The binder, a nanobody, covered a helical face and the adjoining loop of a bacterial carrier domain-containing protein. This surface combined exposed hydrophobic side chains with several acidic ones. Effects on binding described here were predicted from computed structures; neither the structures nor the effects were measured.

Target sequence: MEMTDASRKVLNIFESVTSNTGLTGEMKLKEIIQDSLSLMKIIVAIENEFNIFLDDIDFIALYNLDIQGFIHYAKIR

Starting nanobody: QVQLVESGGGVVQPGRSLRLSCAASGSISGIILVGWYRQAPGKQRELVASISTSDGSKNYADSVKGRFTISRDNSKNTMYLQMNSLKPEDTAVYYCYAWLRKYEGGIITKLTRYWGQGTQVTVSS

The two are predicted to dock like this:
């Protein structure tokens, strides 16, 4: 995954919410997110950082993505 | 389907307090995160506060820390926002929201957010 300012901000949010370090865009959400609450906290943090709203989430589809896939799903630039 | 009804908004002088309420009804068993956003005229909506239904953890915007307190009454399916030391900058429409997990066949399939219709808070001398 190319390291843009946006992708670094996304990685930092994931690390903060999940209490992880060294996350990369190739890591699968289901490997680092323990439950739907953690995913929800990440989504809210992403919405606040990028001033976007993601009101309906296909949990199964998103949970099977890697972090790079999440960035494309949320249409983060 | 879930309905969220806000109450407690009004017009108050700077330095005064208000308490907002958000009552949830309908198919509410899947609610996992609730909170408040606000939107002032000509500005984007901003997160004010949130609280988890599972672990009780809270989050606040920096602009309201130390002045606002979010809480829940689980027995009434109601959350509250206590707003102390109000400033003119707090003038906005306040929206409550709830995130729900939706299940099919015992498996979580969707996460859906519902919004209330908003309550006006005006802080003016």
């Amino acid at each position: 995954m190319e390291m843009t300012d946006a992708s670094r901000k996304v990685l930092n949010i994931f690390e903060s919410v999940t209490s992880n370090t060294g996350l990369t865009g190739e890591m699968k959400l289901k490997e680092i997110i323990q439950d739907s609450l953690s995913l929800m906290k990440i989504i809210v943090a992403i919405e606040n950082e990028f001033n976007i709203f993601l009101d309906d989430i296909d949990f199964i589809a998103l949970y099977n993505l890697d972090i790079q896939g999440f960035i494309h799903y949320a249409k983060i630039r | 389907q879930v309905q969220l009804v806000e109450s407690g908004g009004g017009v108050v002088q700077p330095g005064r307090s208000l308490r907002l309420s958000c009552a949830a009804s309908g198919s509410i068993s899947g609610i996992i995160l609730v909170g408040w956003y606000r939107q002032a005229p000509g500005k984007q909506r901003e997160l004010v506060a949130s609280i988890s239904t599972s672990d009780g953890s809270k989050n606040y915007a920096d602009s309201v820390k130390g002045r606002f307190t979010i809480s829940r009454d689980n027995s009434k399916n109601t959350m509250y926002l206590q707003m102390n030391s109000l400033k003119p900058e707090d003038t906005a429409v306040y929206y409550c929201y709830a995130w729900l997990r939706k299940y099919e066949g015992g498996i979580i399939t969707k996460l859906t957010r519902y919004w209330g219709q908003g309550t006006q808070v005006t802080v003016s001398s």

Numbering runs sequentially along each chain and follows no antibody scheme. Substitutions and unqualified residues are the binder's; target residues are marked as such. Initially, CDR1 lay against target Ser36 and Met40, CDR2 met target Leu37 and Lys41, and framework residues packed on target Phe53. CDR3 ran alongside target residues 55 to 60, forming backbone hydrogen bonds.

Relative to the starting design, p.Leu111Phe greatly strengthened the predicted association with the target. This CDR3 leucine had packed on target Leu39, Met40, Ile57 and Phe59, with a backbone hydrogen bond to target Ile57. Phenylalanine kept all of these and also reached target Ser36, which Arg101 stopped touching. The larger ring probably filled the hydrophobic site more completely. The variant became the running best.

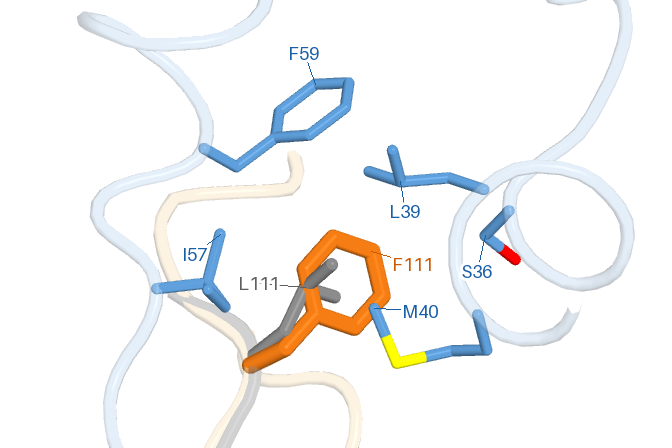
Close-up of p.Leu111Phe with target Ser36, Leu39, Met40, Ile57 and Phe59, showing the old side chain in gray, the new one in orange and target residues in blue. Only one of the repeated predictions is pictured each time, with dashes for its possible hydrogen bonds; only those that persist from model to model count as bonds in the text.

The CDR3 substitution p.Lys110Tyr was predicted to make the nanobody bind worse. Lysine had only grazed target Ile57 and Phe59, and tyrosine did likewise while also brushing target Asp58. Removing a positive charge near an acidic loop may have cost something, but such faint contacts did not explain the result. Lys110 was kept.

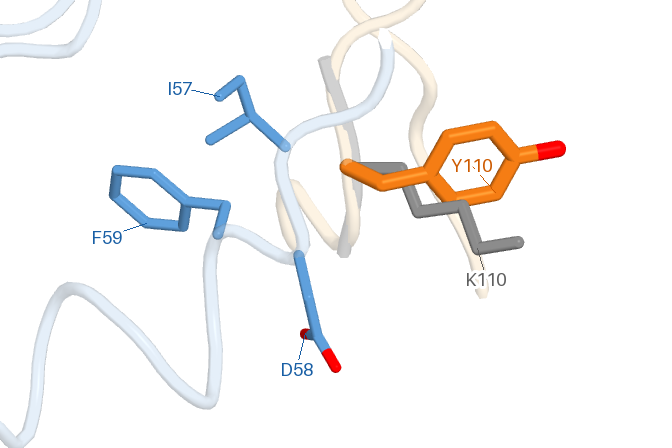
Position 110 in p.Lys110Tyr, with target Ile57, Asp58 and Phe59.

The expected effect of p.Leu33Ile + p.Glu104Arg + p.Ile108Leu + p.Lys110Tyr on affinity was beneficial. In CDR1, Ile33 packed on target Met40 and Val44, a nonpolar patch that leucine had scarcely reached. In CDR3, position 104 made no steady contact before or after, Leu108 preserved packing on target Phe59, and Tyr110 lay loosely along target residues 56 to 59. Framework Arg45 and Leu47 gained backbone hydrogen bonds to target Asn51, while Trp99 lost packing on target Leu54 and Asp55. Ile33 was a plausible contributor but was not isolated. All four were carried forward, including the tyrosine that had been unfavorable alone.

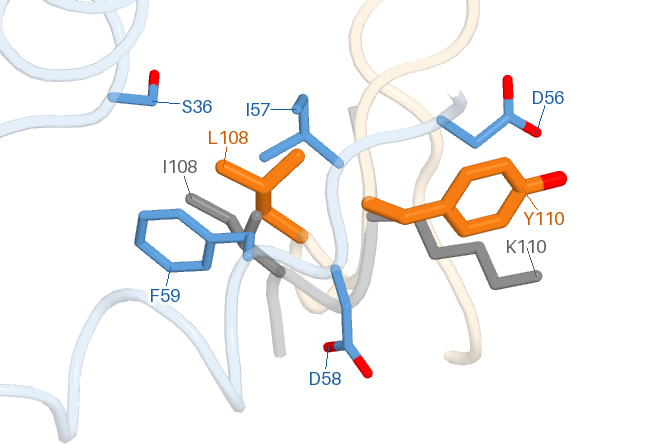
The p.Ile108Leu and p.Lys110Tyr substitutions beside target Ser36, Asp56, Ile57, Asp58 and Phe59.

In CDR2, p.Ser52Val looked like an improvement in the modelling. Serine had made marginal contact with target Leu37, whereas valine packed on target Lys41, whose hydrocarbon stem presumably suited a small nonpolar neighbor. Tyr110 also settled onto target Asp56, although Ile32 lost packing on target Leu37 and Arg101 lost a hydrogen bond to target Ser36. Val52 was retained.

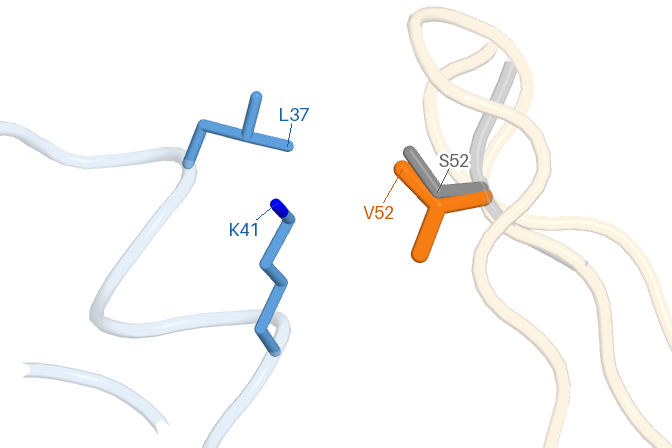
Close-up of p.Ser52Val with target Leu37 and Lys41.

Relative to the running best, p.Ile28Thr + p.Gly30Ser + p.Ser57Asp + p.Arg101Gly strengthened the computed association. Positions 28 and 30 in CDR1 and 101 in CDR3 had no steady target contact in either form. CDR2 Asp57 brought a complementary charge near target Lys41 but, like serine, hardly touched it. The gains appeared elsewhere: Leu108 formed a backbone hydrogen bond to target Ser36, and Tyr110 hydrogen-bonded to target Asp56 and packed on target Ile57. This suggested an indirect adjustment of CDR3 that could not be assigned to one substitution. All four entered the running best.

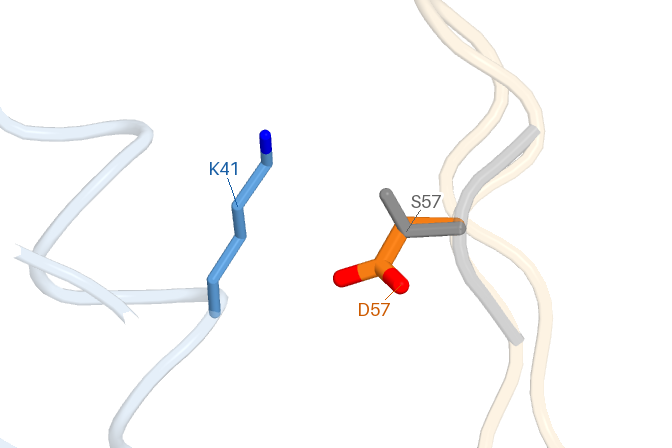
Close-up of p.Ser57Asp with target Lys41.

With p.Thr53Val + p.Arg104Glu + p.Tyr110Arg + p.Arg113Lys, the nanobody was predicted to bind worse. Positions 53 (CDR2) and 104 remained without steady contacts. Arg110 formed salt bridges with target Asp56 and Asp58 but gave up tyrosine's packing on target Asp56 and Ile57. In CDR3, Arg113 had paired with target Glu47 and hydrogen-bonded to the backbone of target Leu54; lysine kept the former and exchanged the latter for contacts with target Asp55, including a salt bridge. Leu108 lost its bond to target Ser36. The added salt bridges thus brought no net benefit, and the set was discarded.

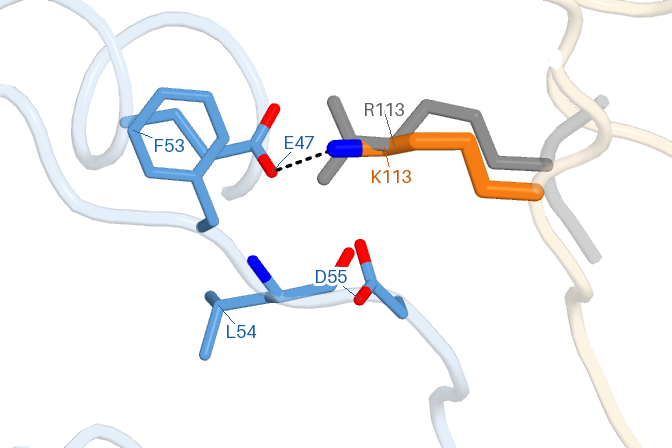
The p.Arg113Lys substitution with target Glu47, Phe53, Leu54 and Asp55.

For p.Trp99Phe, the modelled effect on affinity was strongly detrimental. This CDR3 tryptophan had packed on target Met40 and Ile57, whereas phenylalanine merely skimmed target Glu47 and Leu54. Framework Tyr60 and Ala61 also lost their backbone hydrogen bonds to target Asn48. A single ring appeared too small to bridge helix and loop as the indole had, and Trp99 stayed.

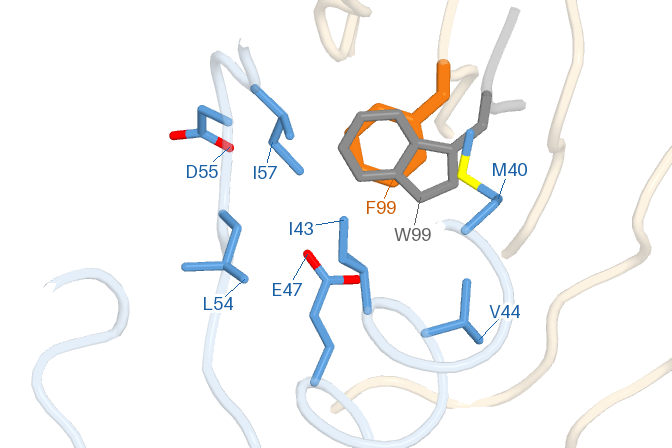
Position 99 in p.Trp99Phe, with target Met40, Ile43, Val44, Glu47, Leu54, Asp55 and Ile57.

The reversion p.Phe111Leu looked like a large step backward in the predictions. Leucine kept the backbone bond to target Ile57 and packed on target Met40, Ile57 and Phe59, but did not reach target Ser36. The hydrogen bonds from Leu108 to target Ser36 and from Tyr110 to target Asp56 disappeared, and a new salt bridge between Asp57 and target Lys41 did not compensate. The ring's bulk therefore seemed to matter in this background too, and Phe111 was kept.

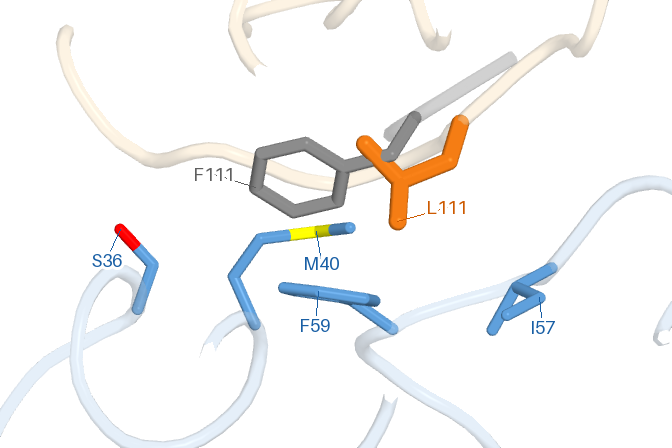
Close-up of p.Phe111Leu with target Ser36, Met40, Ile57 and Phe59.

Compared with the running best, p.Ile32Tyr + p.Leu108Ser + p.Phe111Arg + p.Arg113Tyr greatly weakened the predicted association. The complex could not be modelled reliably, so the new contacts were unknown. The set replaced Ile32, which had packed on target Met40, shortened Leu108, put a charge at hydrophobic position 111 and removed the charge facing target Glu47. Any of these might have contributed, and none was retained.

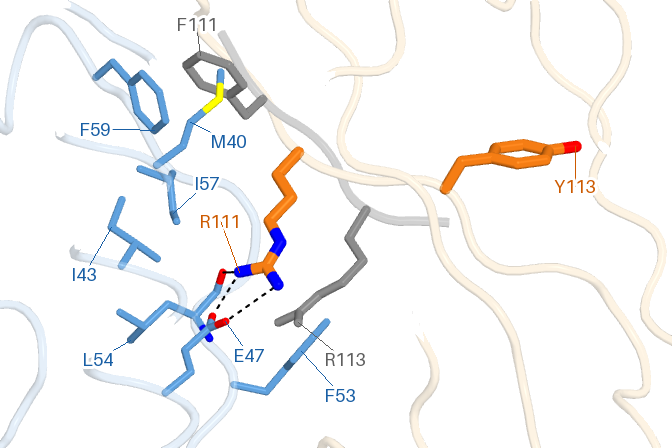
The p.Phe111Arg and p.Arg113Tyr substitutions with target Met40, Ile43, Glu47, Phe53, Leu54, Ile57 and Phe59.

With p.Leu108Phe, the nanobody was expected to bind about as well as before. Both residues formed a backbone hydrogen bond to target Ser36. That interaction did not involve the binder's side chain, which probably explained why the ring was tolerated without benefit. Leu108 remained.

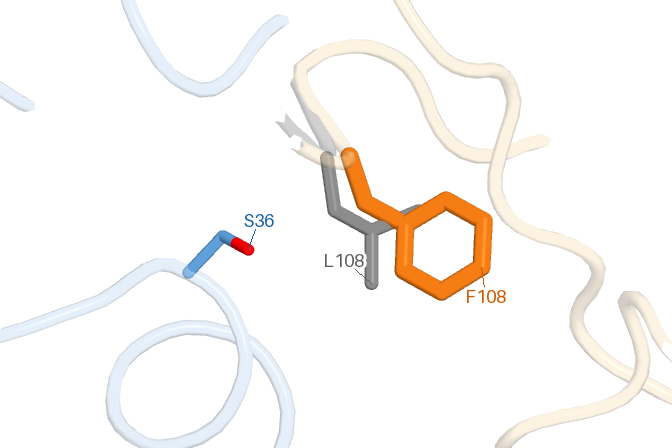
Close-up of p.Leu108Phe with target Ser36.

The computed effect of p.Thr112Lys on affinity was severely detrimental. The CDR3 threonine had hydrogen-bonded to target Asp56, which lysine hardly contacted despite its opposite charge. Asn59 and Ala61 also lost contacts with target Asn48. A short, well-placed hydroxyl apparently served better than a long, flexible cation, and Thr112 was kept.

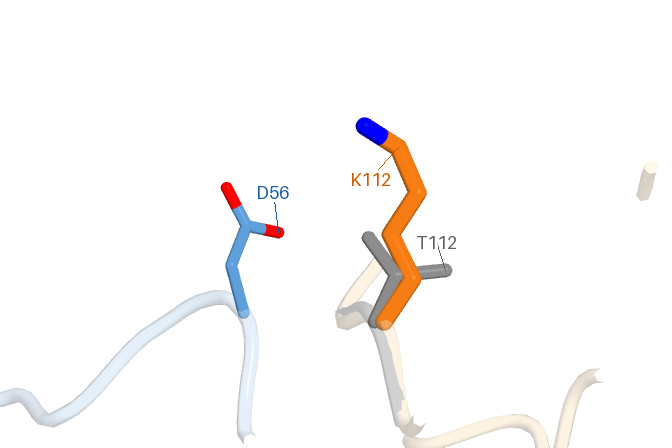
Close-up of p.Thr112Lys with target Asp56.

The variant p.Ile32Gly + p.Asp55Asn + p.Leu108Glu + p.Arg113Tyr appeared to be a major setback for predicted binding, and its position on the target was uncertain. It removed the side chain that had packed on target Met40, neutralized the CDR2 aspartate paired with target Lys41, added an acid to CDR3 near an acidic loop and again replaced Arg113. These effects could not be separated, and the variant was dropped.

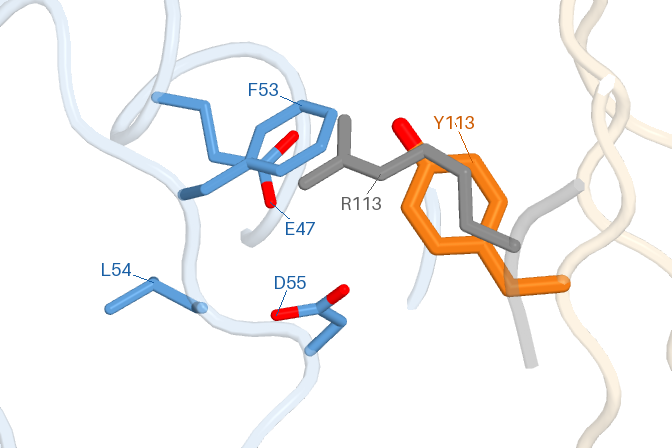
The p.Arg113Tyr substitution with target Glu47, Phe53, Leu54 and Asp55.

Relative to the running best, p.Arg113Gly sharply weakened the modelled association, leaving no dependable binding arrangement. Glycine could provide neither arginine's salt bridge to target Glu47 nor a side chain to reach the backbone of target Leu54, and it may also have loosened CDR3. This isolated change suggested that Arg113 was an anchor, and the arginine stayed.

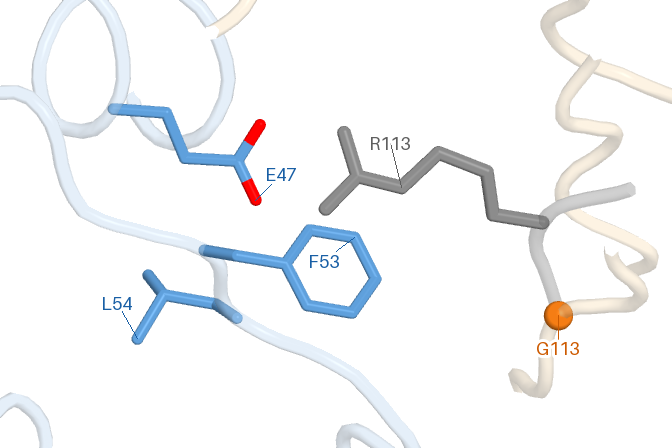
Close-up of p.Arg113Gly with target Glu47, Phe53 and Leu54.

The substitution p.Ile33Arg was predicted to make the nanobody bind far worse. Arginine still packed on target Val44 and gained a salt bridge to target Glu47, but abandoned target Met40. Trp99 shifted off target Ile57, and Tyr60 and Ala61 lost their bonds to target Asn48. The long, charged side chain seemed to disturb the hydrophobic center, so Ile33 was retained.

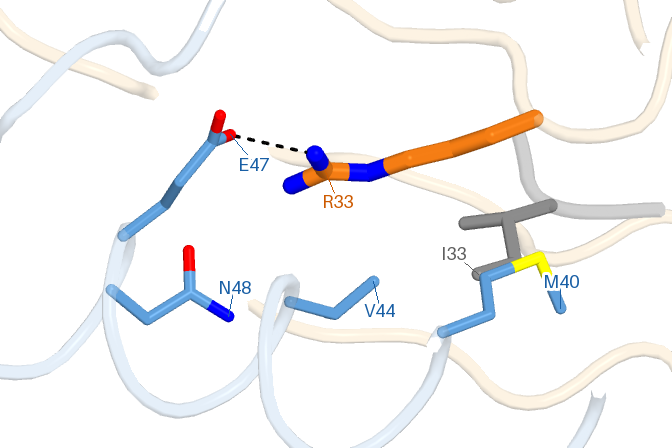
Close-up of p.Ile33Arg with target Met40, Val44, Glu47 and Asn48.

The expected effect of p.Ser50Arg + p.Asn59Ser + p.Trp99Met + p.Tyr110Arg on affinity was markedly detrimental. In CDR2, Arg50 packed on target Val44, which serine had only brushed, while Ser59 lost asparagine's contact with target Asn48. Met99 kept target Met40 but traded target Ile57 for target Val44. Arg110 lost tyrosine's hydrogen bond and packing, this time forming no salt bridges. The framework bonds to target Asn51 from Arg45 and Leu47 also disappeared. No single cause was isolated, and the set was rejected.

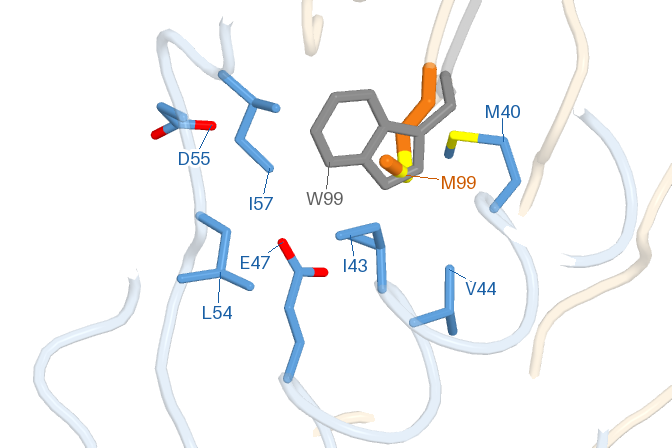
The p.Trp99Met substitution with target Met40, Ile43, Val44, Glu47, Leu54, Asp55 and Ile57.

In CDR2, p.Ser54Arg looked essentially neutral for predicted binding. Arginine packed on target Leu37, which serine had just grazed, but formed no salt bridge. The contact was probably too peripheral to matter, and Ser54 remained.

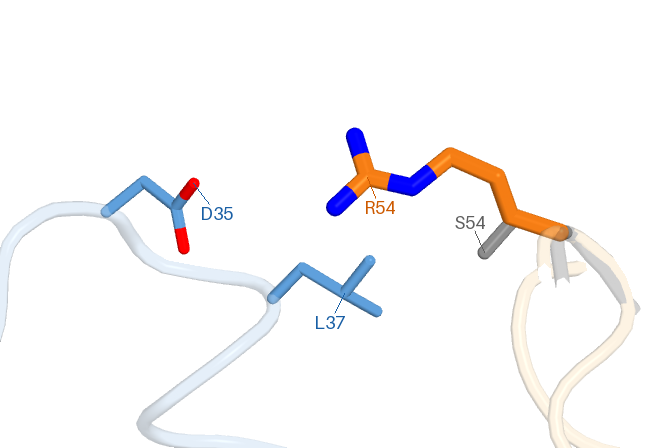
Close-up of p.Ser54Arg with target Asp35 and Leu37.

Against the running best, p.Trp99His greatly weakened the computed association. Histidine lost the packing on target Met40 and Ile57 and only grazed target Glu47, while Thr109 lost its backbone pairing with target Phe59. Like phenylalanine and methionine, it failed to reach target Ile57, consistent with a need for the broad indole. Trp99 was kept.

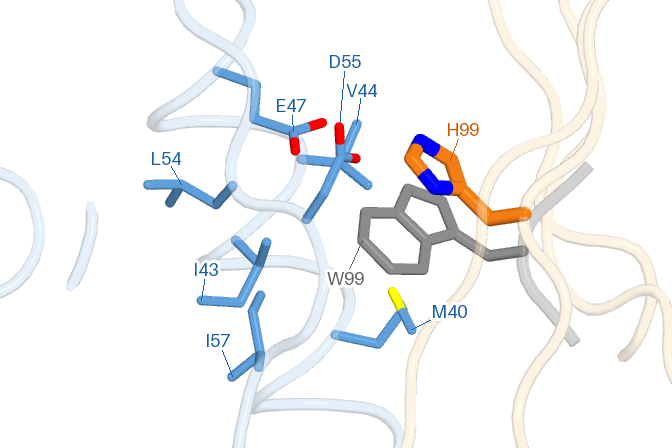
Position 99 in p.Trp99His, with target Met40, Ile43, Val44, Glu47, Leu54, Asp55 and Ile57.

The best design overall carried p.Ile28Thr + p.Gly30Ser + p.Leu33Ile + p.Ser52Val + p.Ser57Asp + p.Arg101Gly + p.Glu104Arg + p.Ile108Leu + p.Lys110Tyr + p.Leu111Phe. It was predicted to bind far better than the starting nanobody, with a confidently modelled interface.

Final nanobody: QVQLVESGGGVVQPGRSLRLSCAASGSTSSIIIVGWYRQAPGKQRELVASIVTSDGDKNYADSVKGRFTISRDNSKNTMYLQMNSLKPEDTAVYYCYAWLGKYRGGILTYFTRYWGQGTQVTVSS

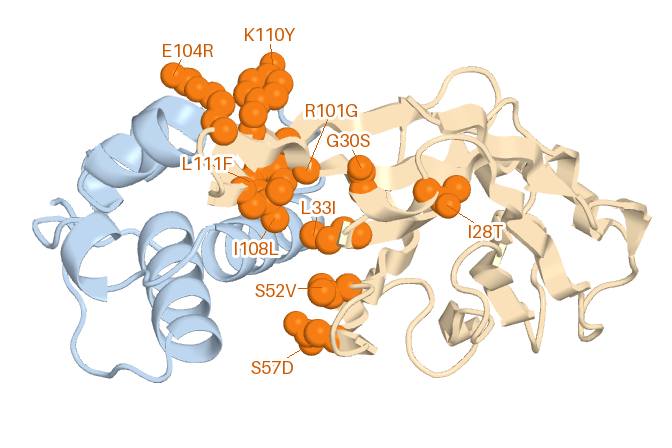
The whole final complex, with the target in pale blue, the binder in pale orange and side chains that differ from the start as orange spheres.

The predictions favored a hydrophobic center on target Met40, Val44 and Ile57, supplied by large aromatic side chains at Trp99 and Phe111 and aliphatic ones at Ile32 and Ile33. Around it, they favored a hydroxyl at Thr112 for target Asp56, a long cation at Arg113 for target Glu47, and a small nonpolar Val52 against target Lys41. The best design also kept CDR3 backbone pairing with target Ile57 and Phe59, framework packing on target Phe53 and backbone bonds to target Asn48 and Asn51. Positions 54 and 108 tolerated the larger residues tried singly, while the value of Tyr110 remained uncertain outside its combination. The predictions argued against shrinking residue 99 or 111, removing the side chain at 113, and placing long positive residues at 33 or 112, where charge complementarity did not replace close packing or a well-placed hydrogen bond.